The target is the bacterial flagellar protein FlbD.

Target sequence: MIRLSRFDGSTFYLNAEHIQAVESTPDTHILLTNGQRYVVRESAEEVAAAVIRYQREVRQPWHSGLTAYRGGLDRQS

Starting nanobody, numbered sequentially along the chain: DVQLVESGGGLVQPGGSLRLSCAASGDISGIDMMGWYRQAPGKQRELVATIVLERFIIYADSVKGRFTISRDNAKNTVYLQMNSLRPEDTAVYYCNAMRVLPSGGELNYWGQGTLVTVSS

Computed backbone of the complex, before any changes:
């Protein structure tokens, strides 16, 4: 889940795995796979960063398949 | 380190099309986001389109429906197909890649930019 803000200042949690698309101007619109649309105060870049951080926190070292090479930045760089 | 090389810019008439390419090389395995920004003279750099975690795409509203971003993972190359170009699309287009560090910081990489001019 990622935490986002509505224009009235209230916060809500969104399942990042359900994001289908994001539109960035003038306001950030998030379209979910179920057809729901949210307008948020965060910029599109802030939404992207939140999703990336979420994905890194929930990645498991032993996950295989499509995400195996993206299973985190656990190798030394 | 990550190196980004853009190509495909040029002069085009209104209504025309261009395709930009950005080839990534170096330590690319940890890139979380890759796409395009643009900067018109006297303006701030703005997001045009980016691919996030190969999961979803962000488009600026001003380019939605006219521009399409795509990625060739085998070539580590991102493309921006620009159709129905308008004079207001005139800008230097920059390839951007971003990775999130384990510490939580962000590293951004930028190409040198490619000029797109839309003029009759």
């Amino acid at each position: 889940m990622i935490r986002l803000s509505r224009f009235d200042g209230s916060t809500f949690y969104l399942n990042a795995e359900h994001i289908q698309a994001v539109e960035s101007t003038p306001d950030t619109h998030i379209l979910l796979t179920n057809g729901q649309r949210y307008v948020v105060r965060e910029s599109a870049e802030e939404v992207a960063a939140a999703v990336i951080r979420y994905q890194r926190e929930v990645r498991q070292p032993w996950h295989s398949g499509l995400t195996a090479y993206r299973g985190g930045l656990d190798r030394q760089s | 380190d990550v190196q980004l090389v853009e190509s495909g810019g040029g002069l085009v008439q209104p209504g025309g099309s261009l395709r930009l390419s950005c080839a990534a090389s170096g330590d690319i395995s940890g890139i979380d986001m890759m796409g395009w920004y643009r900067q018109a003279p006297g303006k701030q750099r703005e997001l045009v389109a980016t691919i996030v975690l190969e999961r979803f795409i962000i488009y600026a509203d001003s380019v939605k429906g006219r521009f399409t971003i795509s990625r060739d993972n085998a070539k580590n190359t991102v493309y921006l197909q620009m159709n129905s170009l308008r004079p207001e699309d005139t800008a230097v287009y920059y390839c951007n890649a971003m990775r999130v560090l384990p510490s939580g910081g962000e590293l951004n990489y930028w190409g040198q930019g490619t000029l797109v001019t839309v003029s009759s």

All structures here, and all verdicts on binding, are computed rather than measured.

Is V100I+L101T something I'd regret ordering, binding-wise?

Result: No, it is predicted to improve binding, and this mutant becomes the parent. In the binder's CDR3, V100 rests against target I52 and R56. The longer I100 also reaches A49 and R53 on the same helix and keeps its backbone hydrogen bond to R56. Where L101 only grazes target R56, T101 makes a backbone hydrogen bond to it. Either mutation could account for the gain.

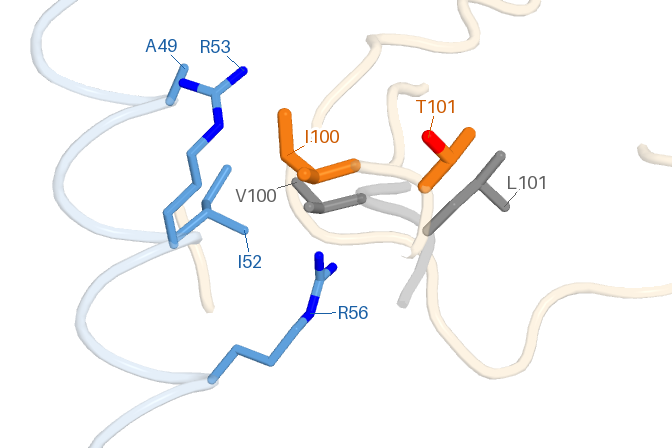
V100I+L101T, with old side chains in gray, new ones in orange and target A49, I52, R53 and R56 in blue. Each close-up shows one of several predicted models, with close polar atoms joined by dashes; only those that persist from model to model count as bonds in the text.

Good or bad for binding: I57V?

Result: Neither, by prediction, so the parent stays. This CDR2 residue pairs its backbone with that of target V22 before and after, which probably explains why a shorter side chain is tolerated. Elsewhere, binder I100 stops packing against target R56, at no evident cost.

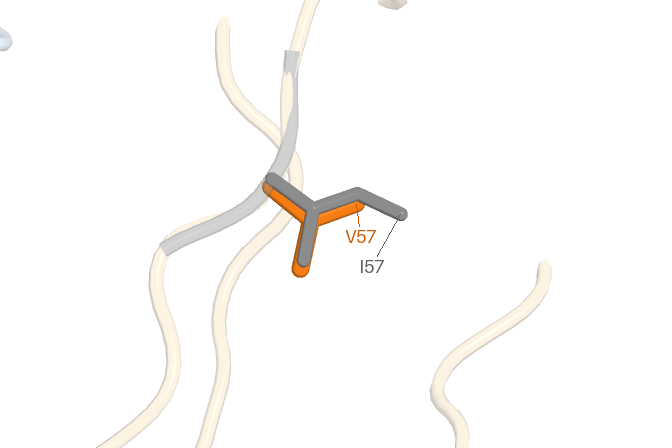
I57V, with no target residue near enough to draw.

Evaluate M98F: better binder, worse binder, or equivalent?

Result: A better predicted binder, and the new parent. M98 in CDR3 just brushes target I52, whereas F98 packs against it, suggesting that a broad, rigid ring covers this hydrophobic residue better. Binder E106 also gains a salt bridge to target R53. The model lacks the backbone bond from binder D61 to target S24 and the packing of binder I100 against target R56.

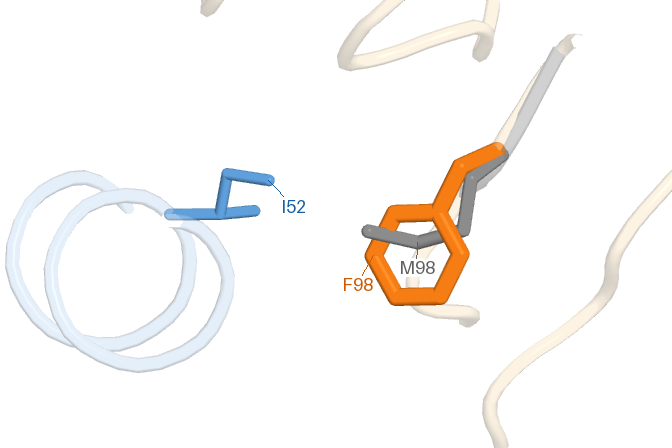
M98F beside target I52.

Would I regret ordering S29A+G104D?

Result: Probably; predicted binding gets far worse, and the parent is kept. Position 29 in CDR1 has no lasting contact with the target as serine or alanine. In CDR3, G104 makes a backbone hydrogen bond to target R53, which D104 loses without replacement. That makes G104D the likelier cause, though this pair alone cannot settle it.

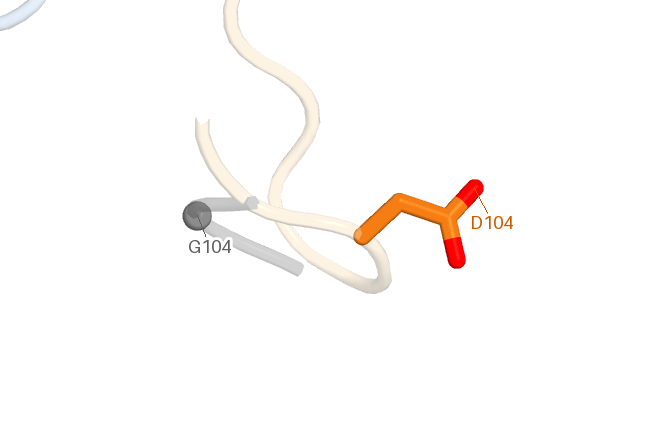
G104D in the double mutant, with no target residue near enough to draw.

Good or bad for binding: G104D alone?

Result: Bad, with a large predicted loss, so it is not kept. The backbone bond to target R53 again disappears, and D104 finds no stable partner. The mutation is therefore enough to do the damage in this parent, perhaps because aspartate restricts the loop's shape while gaining no contact in return.

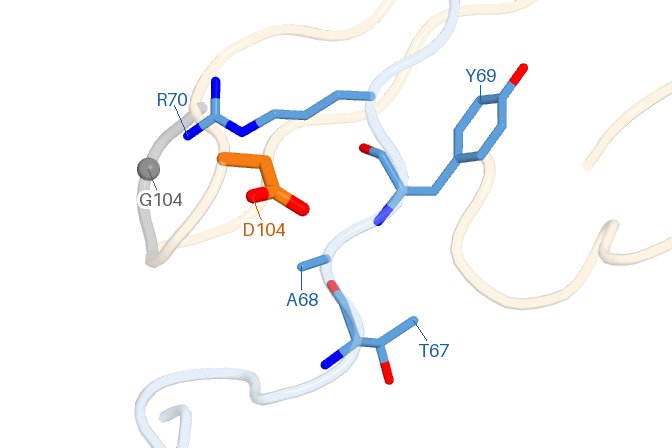
G104D with target T67, A68, Y69 and R70.

Evaluate S29A+L107I: better binder, worse binder, or equivalent?

Result: About equivalent in the prediction, and the parent stands. Neither CDR1 position 29 nor CDR3 position 107 steadily engages the target before or after, so these mild substitutions appear to have little to disturb.

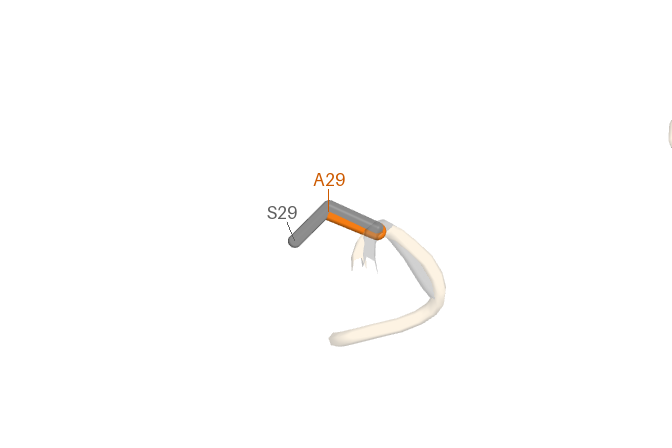
S29A, with no target residue within drawing range.

Is L53G+F56T+E106S an order I'd regret?

Result: Probably; binding is expected to be far worse, and the mutant is dropped. In the parent's CDR2, L53 lies against target V51, I52 and Q55, and F56 against target I19, V22 and V51. E106 in CDR3 forms a salt bridge with target R53. The mutant cannot be placed reliably on the target. It gives up much hydrophobic surface and a complementary charge, but their shares of the loss cannot be separated.

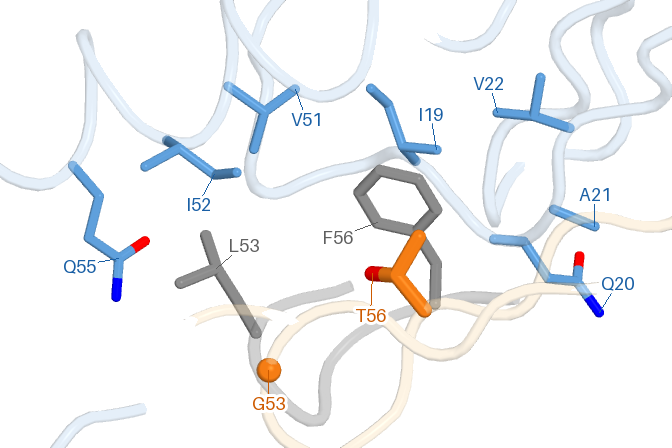
F56T and L53G with target I19, V22, V51, I52 and Q55 among the residues drawn.

Good or bad for binding: D32E+E54I+I58S?

Result: Bad; computed binding falls sharply, and the parent stays. D32 in CDR1 touches target I52 and forms a salt bridge with target R56. In CDR2, I58 sits against target V22 and A44, while E54 has no regular partner. No trustworthy complex emerges for the mutant. A small polar serine may suit the nonpolar patch poorly, although the other mutations could contribute.

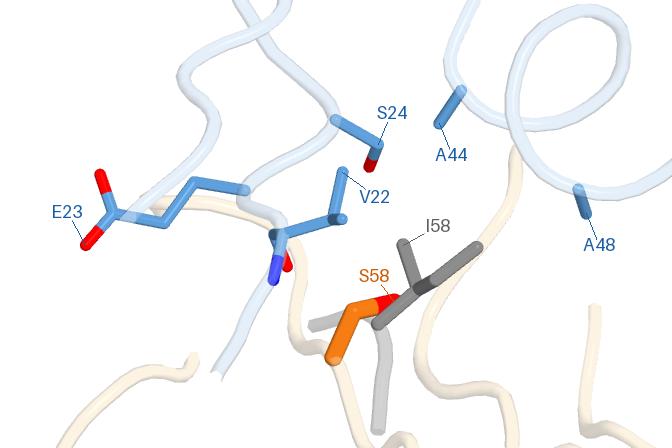
I58S with target V22, E23, S24, A44 and A48.

Evaluate L53I: better binder, worse binder, or equivalent?

Result: A worse binder by prediction, so L53 is retained. Leucine reaches target V51, I52 and Q55, but isoleucine holds none of these contacts. Binder V52 also loses target A48, although binder D61 regains its backbone bond to target S24. Isoleucine is the same size as leucine but branches closer to the backbone, so this site seems to select for shape as well as hydrophobicity.

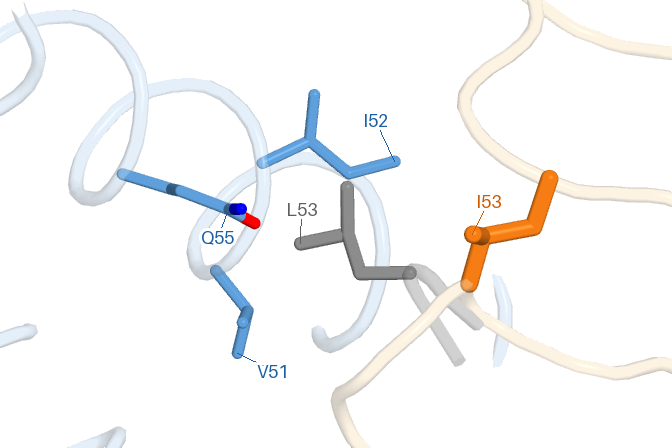
L53I beside target V51, I52 and Q55.

Would I regret ordering Y59W+G104D+L107I?

Result: No, modelled binding improves, and all three mutations pass into the parent. W59 in CDR2 keeps the backbone pairing of Y59 with target V22 and S24 and adds a backbone hydrogen bond to S24. D104 trades glycine's backbone bond to target R53 for packing and a salt bridge with that arginine. Position 107 still makes no stable contact, and binder V52 loses touch with target I52.

G104D, so damaging alone, now has a positive partner for its negative charge. The accompanying mutations may help position the loop, but the contacts do not show how, and no single mutation can take the credit.

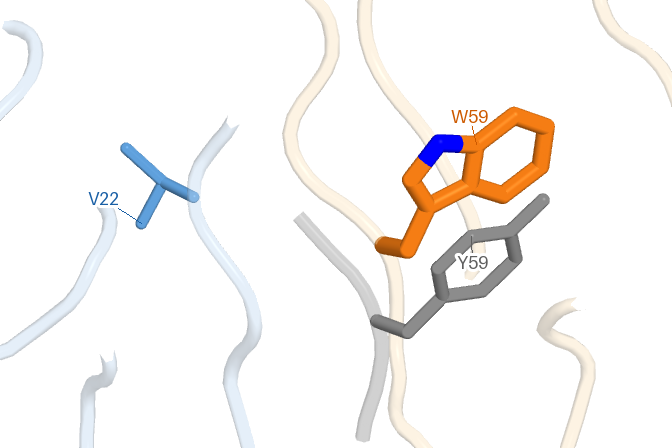
Y59W beside target V22.

Good or bad for binding: V52I+F98L?

Result: Bad, by a wide predicted margin, and neither is kept. In the parent, V52 in CDR2 meets target A48 and F98 in CDR3 covers target I52. The mutant has no dependable placement. An extra methyl group at binder position 52 may crowd the target helix, or leucine may fail to replace the ring at 98.

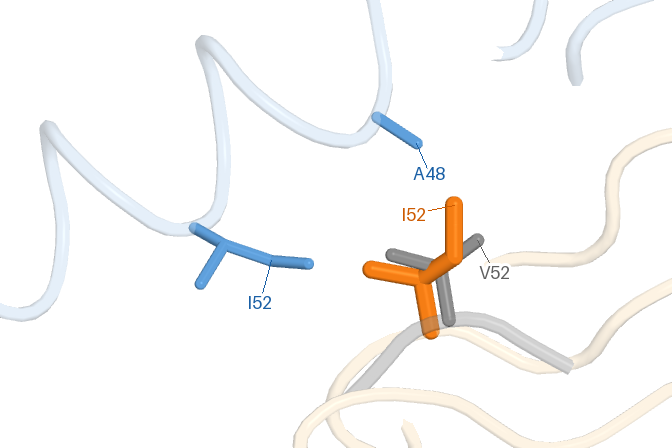
Binder V52I beside target A48 and I52.

Evaluate D32N+F98P+I100W: better binder, worse binder, or equivalent?

Result: A far worse predicted binder, leaving the parent unchanged. D32, F98 and I100 all touch target I52. D32 also pairs with target R56, while I100 lies along target A49 and R53 and bonds to R56 through its backbone. The mutant's position is too uncertain to give contacts. Lost charge at 32, a constraining proline at 98 and excess bulk at 100 are all plausible causes.

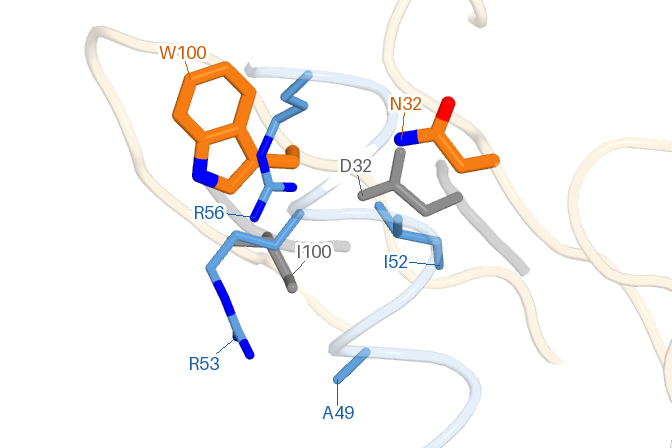
I100W and D32N with target A49, I52, R53 and R56.

Is L53F+F56A+D104I something I'd regret ordering?

Result: Probably; predicted binding is much worse, and the mutant is set aside. It yields no convincing complex, so only the old contacts offer clues. Phenylalanine may not fit where L53 meets target V51, I52 and Q55. Alanine is unlikely to fill the space of F56 against target I19, V22 and V51, and isoleucine cannot reproduce the salt bridge from D104 to target R53.

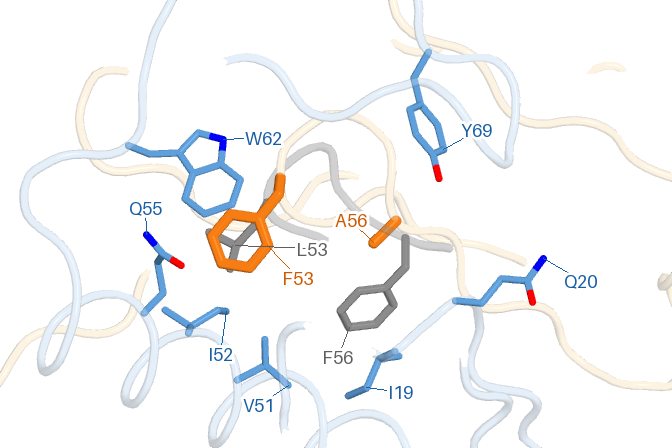
L53F and F56A with target I19, Q20, V51, I52, Q55, W62 and Y69.

Good or bad for binding: F56H?

Result: Bad; the computed loss is large, and F56 stays. Phenylalanine nestles among target I19, V22 and V51, all nonpolar, and this mutation alone leaves the binder without a reliable placement. Histidine is also aromatic, but smaller and more polar, which suggests that the site needs a hydrophobic side chain and that a ring is not enough.

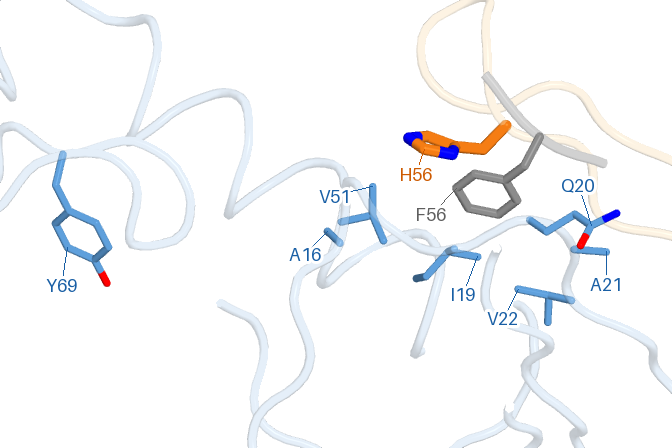
F56H with target A16, I19, Q20, A21, V22, V51 and Y69.

Evaluate E54N+I58L+G105D: better binder, worse binder, or equivalent?

Result: A better binder in the prediction, and it takes over as parent. L58 in CDR2 retains the contacts of I58 with target V22 and A44 and extends to A48, while binder V52 regains target I52. Positions 54 in CDR2 and 105 in CDR3 have no persistent contact before or after. Fuller packing is a reasonable explanation, but I58L is not tested alone.

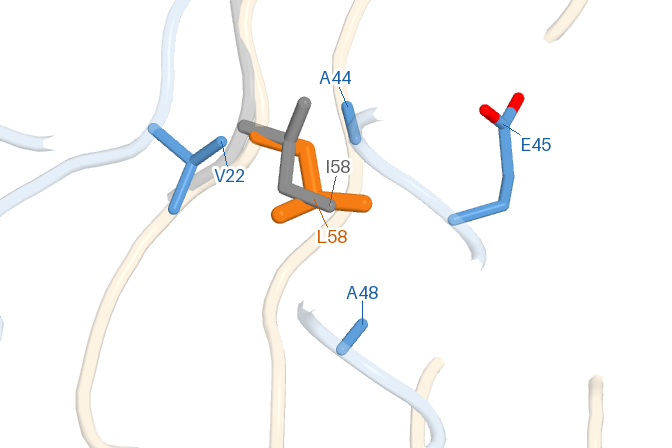
I58L with target V22, A44, E45 and A48.

Would I regret ordering D32E+W59N+D104E?

Result: Probably; binding is predicted to get worse, so the parent remains. E32 still touches target I52, E104 keeps the salt bridge to target R53, and N59 preserves the backbone pairing with target V22 and S24. What disappears is the packing that W59 makes against target E23 in this parent. Losing that broad ring may explain the decline, though the longer acidic side chains could also carry a cost.

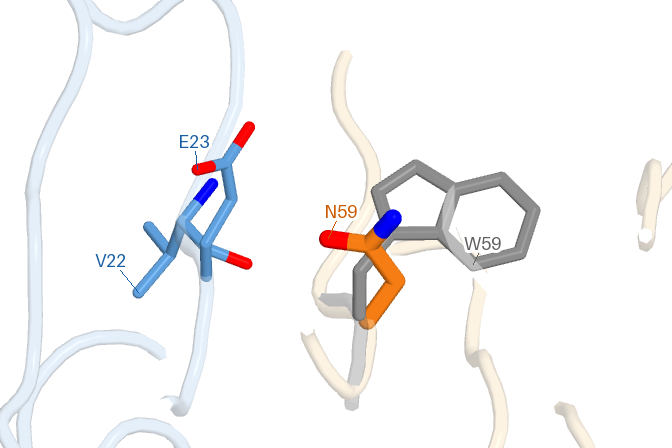
W59N beside target V22 and E23.

Good or bad for binding: D32Y+L53N+W59S?

Result: Bad, with far weaker binding expected, and none is adopted. N53 only skims target Q55, giving up leucine's packing against V51, I52 and Q55. S59 keeps the backbone pairing but loses target E23, and Y32 still meets target I52. New packing by binder F98 against target A49 and binder D104 against target R53 does not compensate. The polar replacements at 53 and 59 are the likeliest causes.

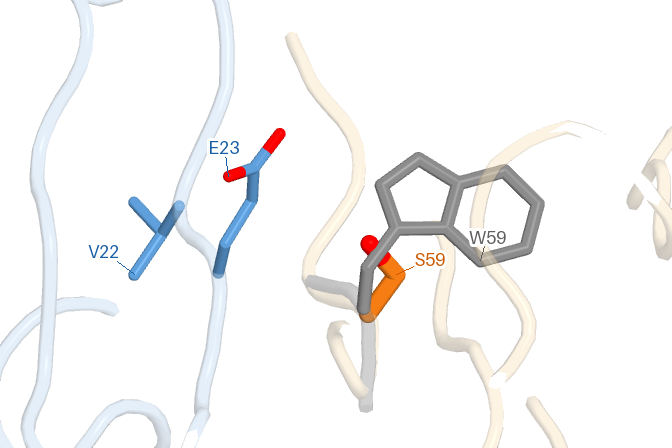
W59S beside target V22 and E23.

The best design overall is Y59W+M98F+V100I+L101T+G104D+L107I together with E54N+I58L+G105D. It is predicted to bind far better than the starting nanobody, and its interface is modelled with confidence.

Final sequence: DVQLVESGGGLVQPGGSLRLSCAASGDISGIDMMGWYRQAPGKQRELVATIVLNRFILWADSVKGRFTISRDNAKNTVYLQMNSLRPEDTAVYYCNAFRITPSDDEINYWGQGTLVTVSS

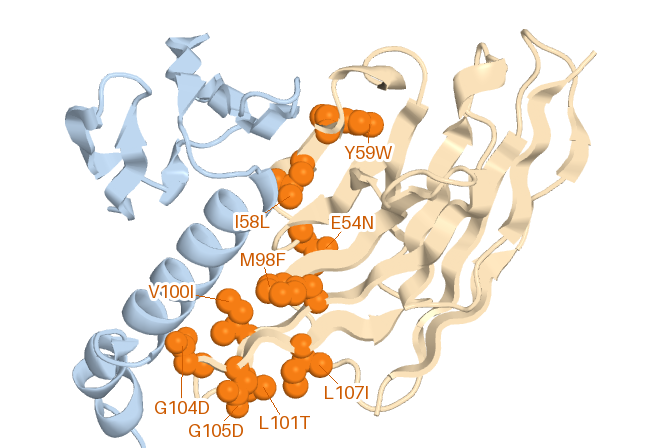
The whole final complex, with the target in pale blue, the binder in pale orange and side chains that differ from the start as orange spheres.

What does FlbD want from a binder?

The predictions favor well-fitted hydrophobic side chains over the target's strand around V22 and its helical surface from A44 to R56. In the binder's CDR2, that means F56 against target I19, V22 and V51, and L53 against target V51, I52 and Q55. In CDR3, it means F98 against target I52. Single mutations support each of these choices. Binder V52, L58 and I100 extend the nonpolar cover, though the evidence for them comes from combined mutations.

Around this core, the models favor backbone pairing of binder positions 57 and 59 with the target strand. Isoleucine or valine serves at 57, while tryptophan at 59 also lies against target E23, the salt-bridge partner of binder K64. The backbones of binder I100 and T101 bond to target R56, and acidic residues at binder 104 and 106 complement target R53. D104 depends on context, and is favored only in designs where it reaches that arginine.

The predictions argue against small or polar residues at binder 53 and 56, against even isoleucine at 53, and against assuming that a mutation behaves the same way alone and in combination.